A leucine on a loop near the target's C-terminus lies surrounded by binder side chains, at a site that also holds several arginines. The target is a UPF0042 nucleotide-binding protein from Actinomycetes, possibly one domain of it, and the binder is a helical minibinder of 69 residues.

Target sequence: MIRLISFGYLHSTPPLADRVEDVRAKLRDPARARNVLDLDGYHPRVQEIVRTTPGAEELLGELERYALSRSTATLAIGCAGGKHRACALIELLAGRLKARGRDVEVEHRHAHLPRVLKDS

Starting binder: GYEEYAEKIFKRVIKLAERDGVNEVQVLIDFMSENMPLSDKEIEKLEGMTPEEVVKEGIKLYRKYYENQ

Computed backbone of the complex, before any changes:
Amino acid sequence: MIRLISFGYLHSTPPLADRVEDVRAKLRDPARARNVLDLDGYHPRVQEIVRTTPGAEELLGELERYALSRSTATLAIGCAGGKHRACALIELLAGRLKARGRDVEVEHRHAHLPRVLKDS
Amino acid sequence: GYEEYAEKIFKRVIKLAERDGVNEVQVLIDFMSENMPLSDKEIEKLEGMTPEEVVKEGIKLYRKYYENQ
């Protein structure tokens, strides 16, 4: 069983995990982020934007190899709000591990929340 | 008001970044870009600022966005 957790640093401390990846200042694409403000990391457009960001494929490959080397593991990825990058990366990683025949449990802690600054 | 709320959140984003040893300006710009529309010109301007300047400019950009909702 591989557990995959997405979270937002604004909402909680990192979960207890074997690996915690902080992407608050990584996998940056502020110019494209404006096109998906009202979407979350479940959406294919958000996932494609994140996947094609420089460094994203390398991180996903590293985490996939780590998970495949283990019978059990818990991996967490966090961004600021836990709605876009963290959620998208966990969805992409889950898809890769499932395609390899692994049992995967996914927990998106904060993807359902409204954007932190959406309105007053 | 909404500006005081935004200032509080921007300062929290920076405080967490500073605590964790990550680039404060980059983290705040990415956070802002995920929460309000920013033009390419606005992003370039912010990338040249100090953390305190990004907070002040961010509040102005948020006011503009909020008033156009």

All structures and changes in binding here come from computation, with nothing measured. Each mutant is made from, and compared with, the best binder so far, called the template.

## Tyr2, Asp30 and Glu34

What do Y2R, D30N and E34D do together? Binder Tyr2 grazes target Ser120, Asp30 forms salt bridges with target Arg28 and Arg85, and Glu34 pairs with Arg85 and rests on target His84.

Predicted affinity holds about steady, and the template stays. Arg2 lies against Ser120, Asn30 hydrogen-bonds to the target's Arg24 backbone, and Asp34 leaves His84 but pairs with both arginines. Gains and losses may cancel.

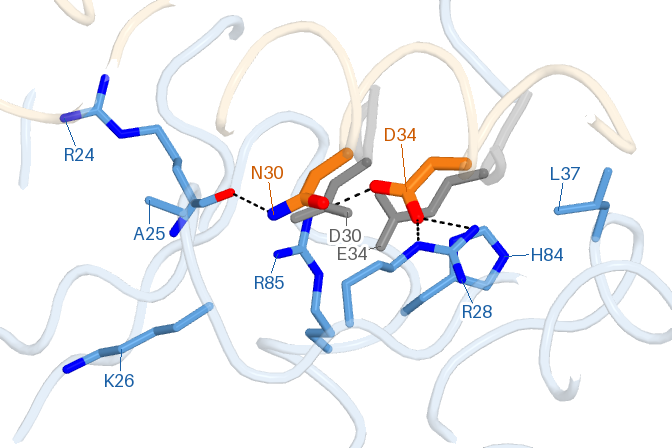
D30N and E34D near target Arg24, Arg28, His84 and Arg85, with old side chains gray, new ones orange and target residues blue. These views use one predicted model apiece and draw its polar contacts as dashes; the text follows the consensus of the predictions, so the two can differ.

## Met36, Glu47 and Tyr62

How does the binder respond to M36Q, E47M and Y62E? Met36 brushes target Leu37 and Leu117, Glu47 pairs with target Arg28, and Tyr62 contacts both the side chain and backbone of Leu117.

Predicted affinity falls sharply, and no reliable complex emerges. Losing a salt bridge and putting charge beside a leucine could both contribute.

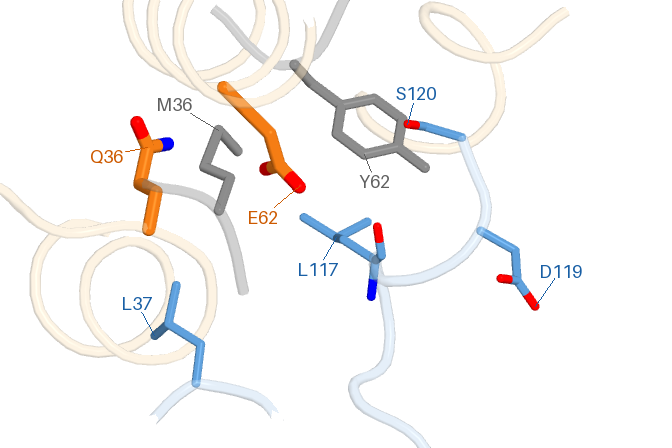
Y62E and M36Q with target Leu37, Leu117 and Asp119.

## Glu34 and Leu38

What follows from E34A and L38F? Binder Glu34 meets target His84 and Arg85, while the backbone of loop residue Leu38 hydrogen-bonds to target Arg34.

There is a large decrease in predicted affinity, with the pose uncertain. Alanine cannot form the salt bridge, though the phenylalanine may also matter.

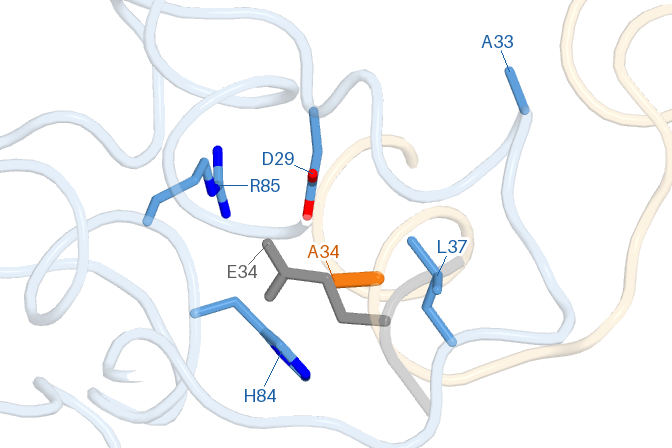
E34A beside target His84 and Arg85.

## Asp20 and Asp30

What about D20S with D30P? Binder Asp20 pairs with target Arg24, close to the like charge of target Asp22, and Asp30 pairs with Arg28 and Arg85.

Predicted affinity decreases steeply, and the binder cannot be placed with confidence. Both acids are gone, and proline probably distorts helix 2.

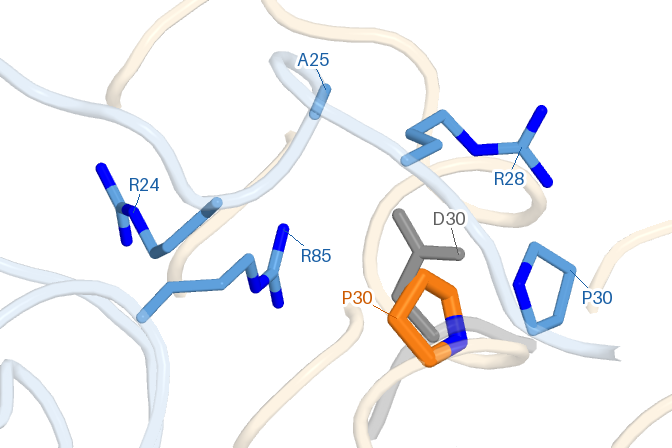
D30P, overlaid on the template's pose, near target Arg24, Arg28 and Arg85.

## Val22 and Glu34

How do V22H and E34Q fare? Val22, in a binder loop, skims target Asp22, Arg24 and Ala25, while Glu34 pairs with target Arg85.

Predicted affinity falls a long way, leaving the pose in doubt. Glutamine keeps glutamate's shape without its charge, which may be the problem, although histidine could also crowd the loop.

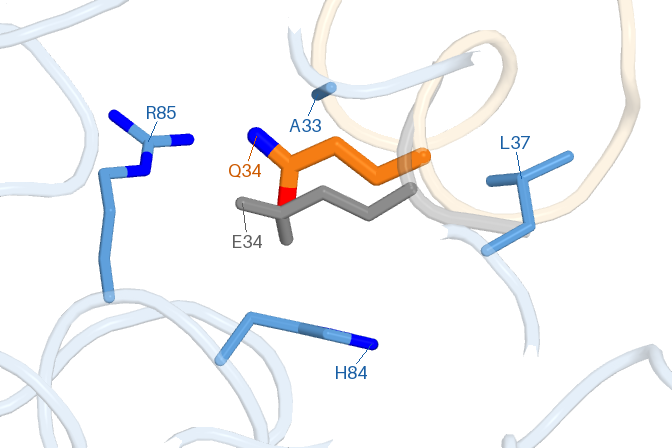
E34Q near target His84 and Arg85.

## Asp30 and Glu34

What if E34Q comes with D30E? Both original helix 2 acids pair with target Arg85, and Asp30 also with target Arg28.

The mutant's predicted affinity decreases greatly. Glu30 keeps only the Arg85 salt bridge, and Gln34 rests on target His84 without one. An acid at 30 apparently cannot stand in for one at 34.

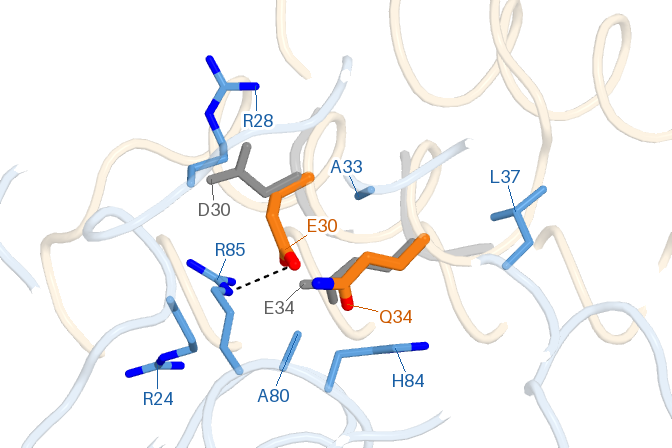
D30E and E34Q with target Arg28, His84 and Arg85.

## Tyr2 and Tyr62

What do Y2Q and Y62M change? Binder Tyr2 hardly meets target Ser120, whereas Tyr62, on helix 4, lies against target Leu117 and hydrogen-bonds to its backbone.

Predicted affinity falls. Gln2 makes no lasting contact and Met62 only grazes Leu117. The loss of Tyr62's ring and hydroxyl is the likelier cause.

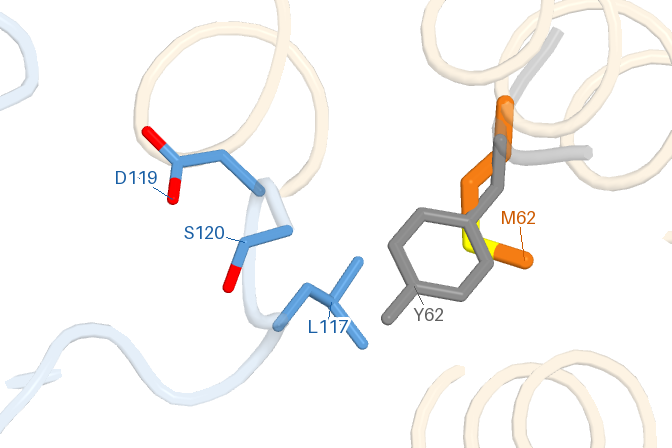
Y62M near target Leu117, Asp119 and Ser120.

## Phe31 and Ser33

What is the effect of F31M and S33K? Binder Phe31 nestles among target Leu10, Ala80, Val116 and Leu117, and Ser33 touches target Pro30.

A steep fall in predicted affinity follows, without a dependable pose. Lysine may be repelled by nearby target Arg28, or flexible methionine may fit poorly.

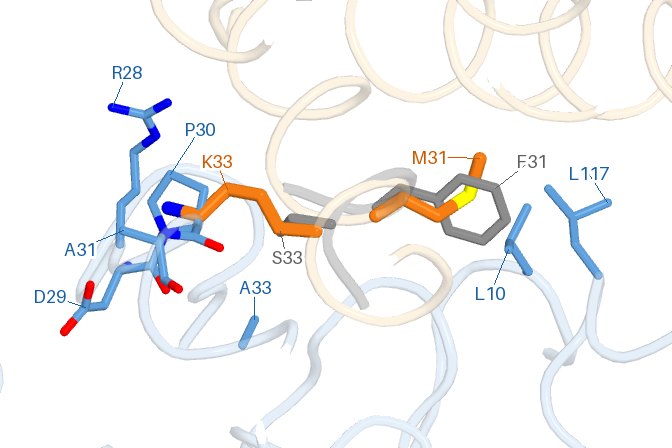
F31M and S33K, overlaid on the template's pose, with target Leu10, Arg28, Pro30 and Leu117.

## Val27, Asn35 and Glu47

Where do V27R, N35L and E47Q lead? Binder Val27 rests on target Arg24 and Ala25, Asn35 hydrogen-bonds to the backbone of target Val116 and Leu117, and Glu47 pairs with target Arg28.

Predicted affinity decreases sharply, and the placement is unreliable. Each mutation is suspect: arginine faces like charge, leucine's side chain cannot hydrogen-bond, and glutamine cannot form a salt bridge.

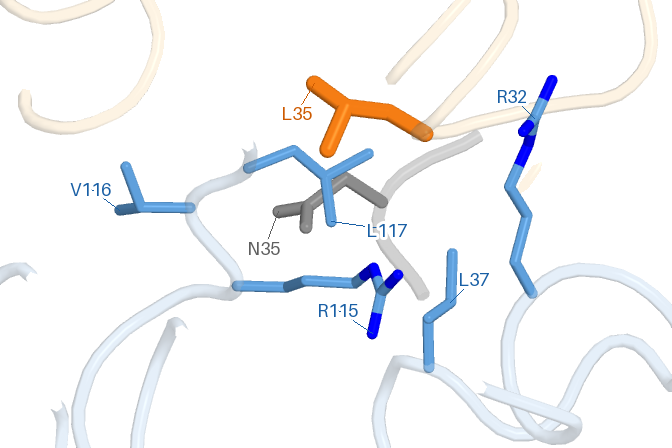
N35L beside target Arg115, Val116 and Leu117.

## Glu34 and Met36

What comes of E34A with M36A? Binder Glu34 contacts target His84 and Arg85, and Met36 lightly touches target Leu37 and Leu117.

Predicted affinity falls heavily, with no convincing complex. The missing acid is a likely cause, though Met36 may also support the binder's fold.

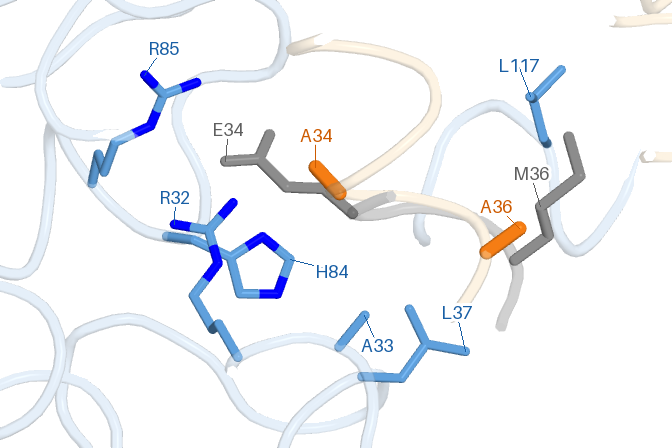
E34A and M36A with target Leu37, His84, Arg85 and Leu117.

## Tyr2, Asp20 and Glu34

How do Y2S, D20V and E34D combine? Binder Tyr2 grazes target Ser120, while Asp20 and Glu34 pair with target Arg24 and Arg85, respectively.

The decrease in predicted affinity is large, and the pose is unsettled. An earlier mutant accommodated E34D, so suspicion leans toward the loss of Asp20's charge.

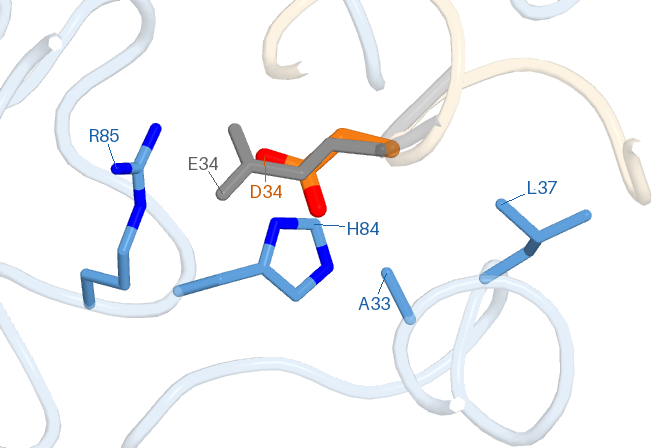
E34D, overlaid on the template's pose, near target His84 and Arg85.

## Gln26 and Asp30

What happens with Q26E and D30N? On binder helix 2, Gln26 lies against target Arg28, and Asp30 pairs with Arg28 and Arg85.

Predicted affinity rises, and this mutant becomes the template. Glu26 rests on target Ala25. Asn30 still touches both arginines and hydrogen-bonds to the target's Arg24 backbone, as an amide can and a charged carboxylate cannot. That bond may help while Glu26 keeps negative charge nearby, but neither mutation is tested alone.

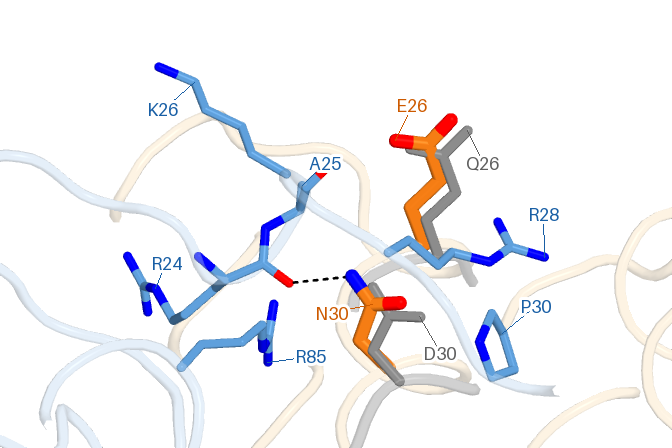
D30N and Q26E with target Arg24, Ala25, Arg28 and Arg85.

## Tyr2 and Glu34

What do Y2R and E34D do on this template? Binder Tyr2 has no lasting contact, and Glu34 meets target His84 and Arg85.

Predicted affinity decreases. Arg2 pairs with target Asp119 and Asp34 with Arg85, but the His84 contact disappears, as does binder Tyr62's hydrogen bond to target Leu117. D30N may have offset similar losses in the first mutant.

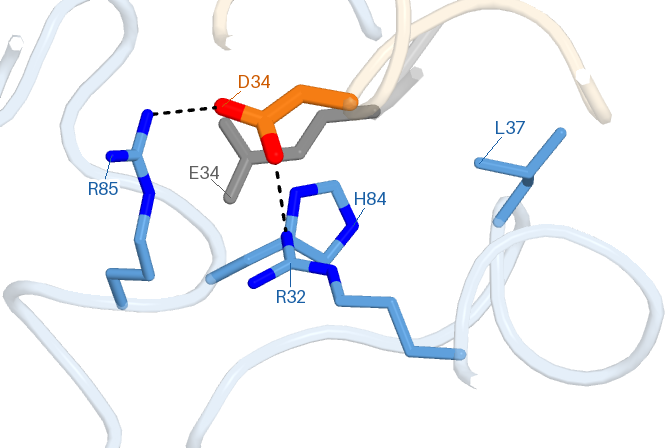
E34D near target His84 and Arg85.

## Asp20 and Ser33

What results from D20M and S33A? Binder Asp20 pairs with target Arg24, and Ser33 touches target Pro30.

Predicted affinity falls steeply, and the pose is doubtful. Serine, valine and methionine at 20 all accompany large losses, suggesting that the charge matters, though each comes with other mutations.

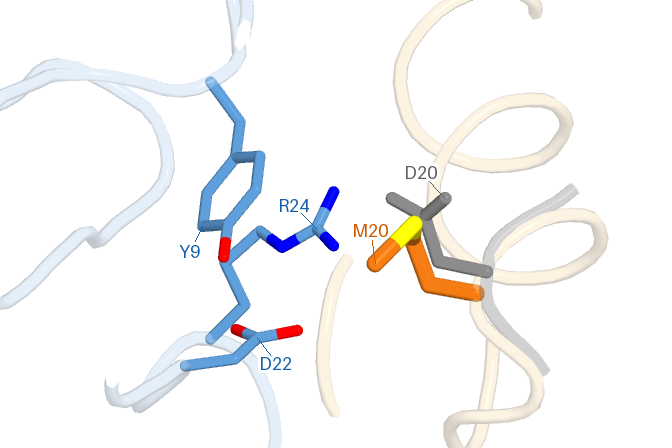
D20M with target Tyr9, Asp22 and Arg24.

## Tyr5, Arg12 and Phe31

How do Y5R, R12K and F31L affect binding? Binder Tyr5 touches target Leu117 and hydrogen-bonds to the Val116 backbone. Arg12 rests on target Leu10 and bonds to its backbone, and Phe31 contacts target Leu10, Ala80, Val116 and Leu117.

Predicted affinity increases, and all three mutations enter the template. Arg5 hydrogen-bonds along the backbone of target Val116, Leu117 and Lys118, Lys12 keeps the Leu10 contacts, and Leu31 touches only Val116. Arginine suits exposed backbone carbonyls and may drive the gain, but the credit cannot be separated.

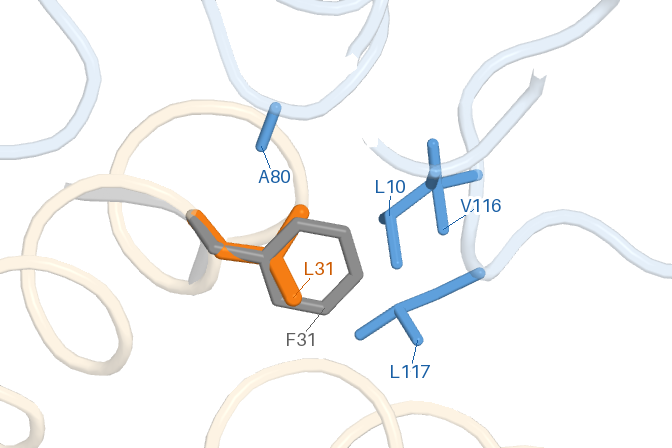
F31L among target Leu10, Ala80, Val116 and Leu117.

## Glu34 and Ser39

What about E34D with S39T? Binder Glu34 reaches target His84 and Arg85, while loop residue Ser39 has no steady partner.

Predicted affinity decreases. Thr39 also finds no partner. Asp34 keeps the salt bridge but loses His84, and binder Asn30 loses a hydrogen bond to target Arg28. Glutamate's extra reach probably matters.

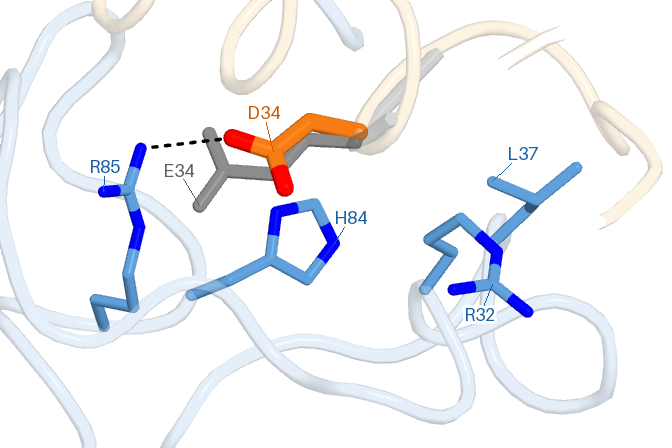
E34D beside target Leu37, His84 and Arg85.

## Tyr2, Met36 and Glu47

What do Y2W, M36L and E47K bring? Binder Tyr2 brushes target Asp119, Met36 skims target Leu37 and Leu117, and Glu47 pairs with target Arg28.

Predicted affinity falls markedly. Trp2 and Lys47 make no lasting contact, Leu36 only grazes Leu37, and binder Arg5 and Asn35 lose some of their hold on the target backbone. Reversing the charge opposite Arg28 is a plausible cause.

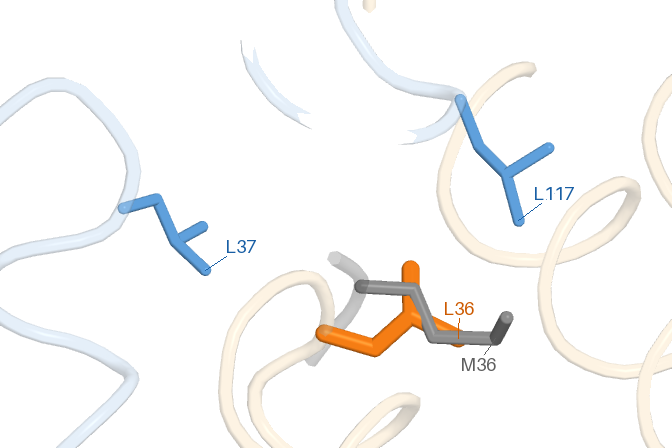
M36L near target Leu37 and Leu117.

## Ala6, Leu38 and Tyr65

How does a mutant with A6V, L38K and Y65D fare? The original contacts are all light: binder Ala6 with target Leu117, Leu38 with target Arg32, and Tyr65 with target Leu37 and Arg115.

Predicted affinity decreases greatly, and no trustworthy pose is found. Such faint contacts do not explain this, and the binder's own packing may be disturbed.

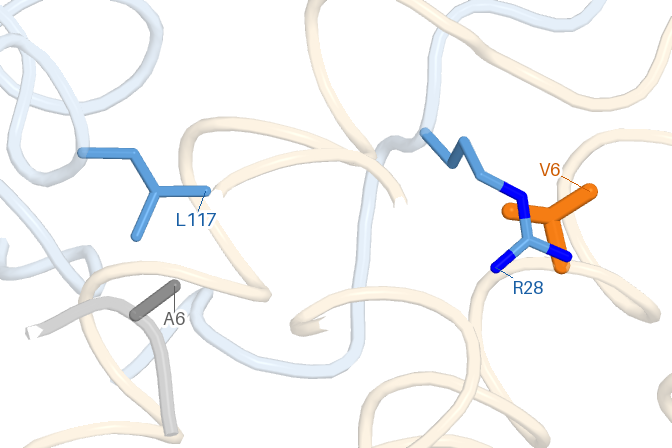
A6V, overlaid on the template's pose, with target Arg28 and Leu117.

## Arg5 and Glu26

What is the effect of R5E and E26Q? Binder Arg5 bonds to the target backbone from Val116 to Lys118, and Glu26, resting on target Ala25, pairs with Arg28 in this template.

Predicted affinity falls. Glu5 loses steady contact, while Gln26 keeps Ala25 and trades the salt bridge for a hydrogen bond. Both may cost something, particularly an acid that cannot donate hydrogen bonds to carbonyls.

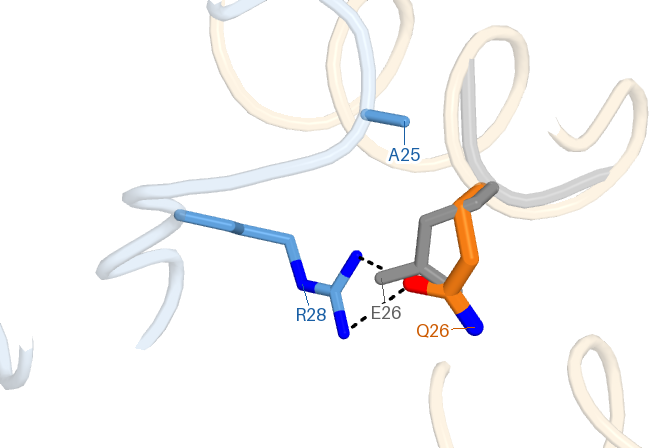
E26Q with target Ala25 and Arg28.

## What the target wants

The best design carries Y5R, R12K, Q26E, D30N and F31L. Its predicted affinity is higher than the starting binder's, and its interface is modelled with confidence.

Final binder: GYEERAEKIFKKVIKLAERDGVNEVEVLINLMSENMPLSDKEIEKLEGMTPEEVVKEGIKLYRKYYENQ

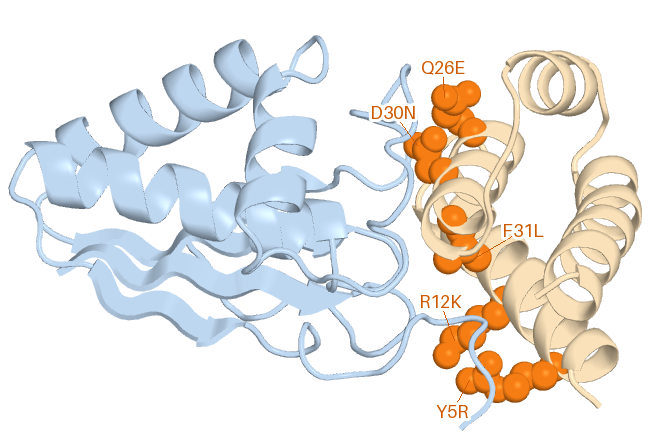
The final complex, with the target pale blue, the binder pale orange and side chains that differ from the start as orange spheres.

The predictions favor acids facing the target's arginines: binder Asp20 at Arg24, Glu26 and Glu47 at Arg28, and Glu34 at Arg85, where glutamate also reaches His84. Among these, position 30 accepts a neutral asparagine that bonds to the target backbone.

They also favor hydrogen-bond donors along the target's Val116 to Lys118 backbone, supplied by binder Arg5, Asn35 and Tyr62. Nonpolar binder side chains complete the interface: Ile9, Phe10 and Leu31 around target Val116 and Leu117, Val13 and Leu16 beside Lys12 on target Leu10, and Val27 on target Ala25.

Because every mutant combines mutations, the cautions remain inferences. The predictions weigh against removing the acids at binder positions 20, 34 and 47, shortening Glu34, replacing Asn35 or Tyr62, and placing an acid at 5, proline at 30 or positive charge at 27, 33 or 47.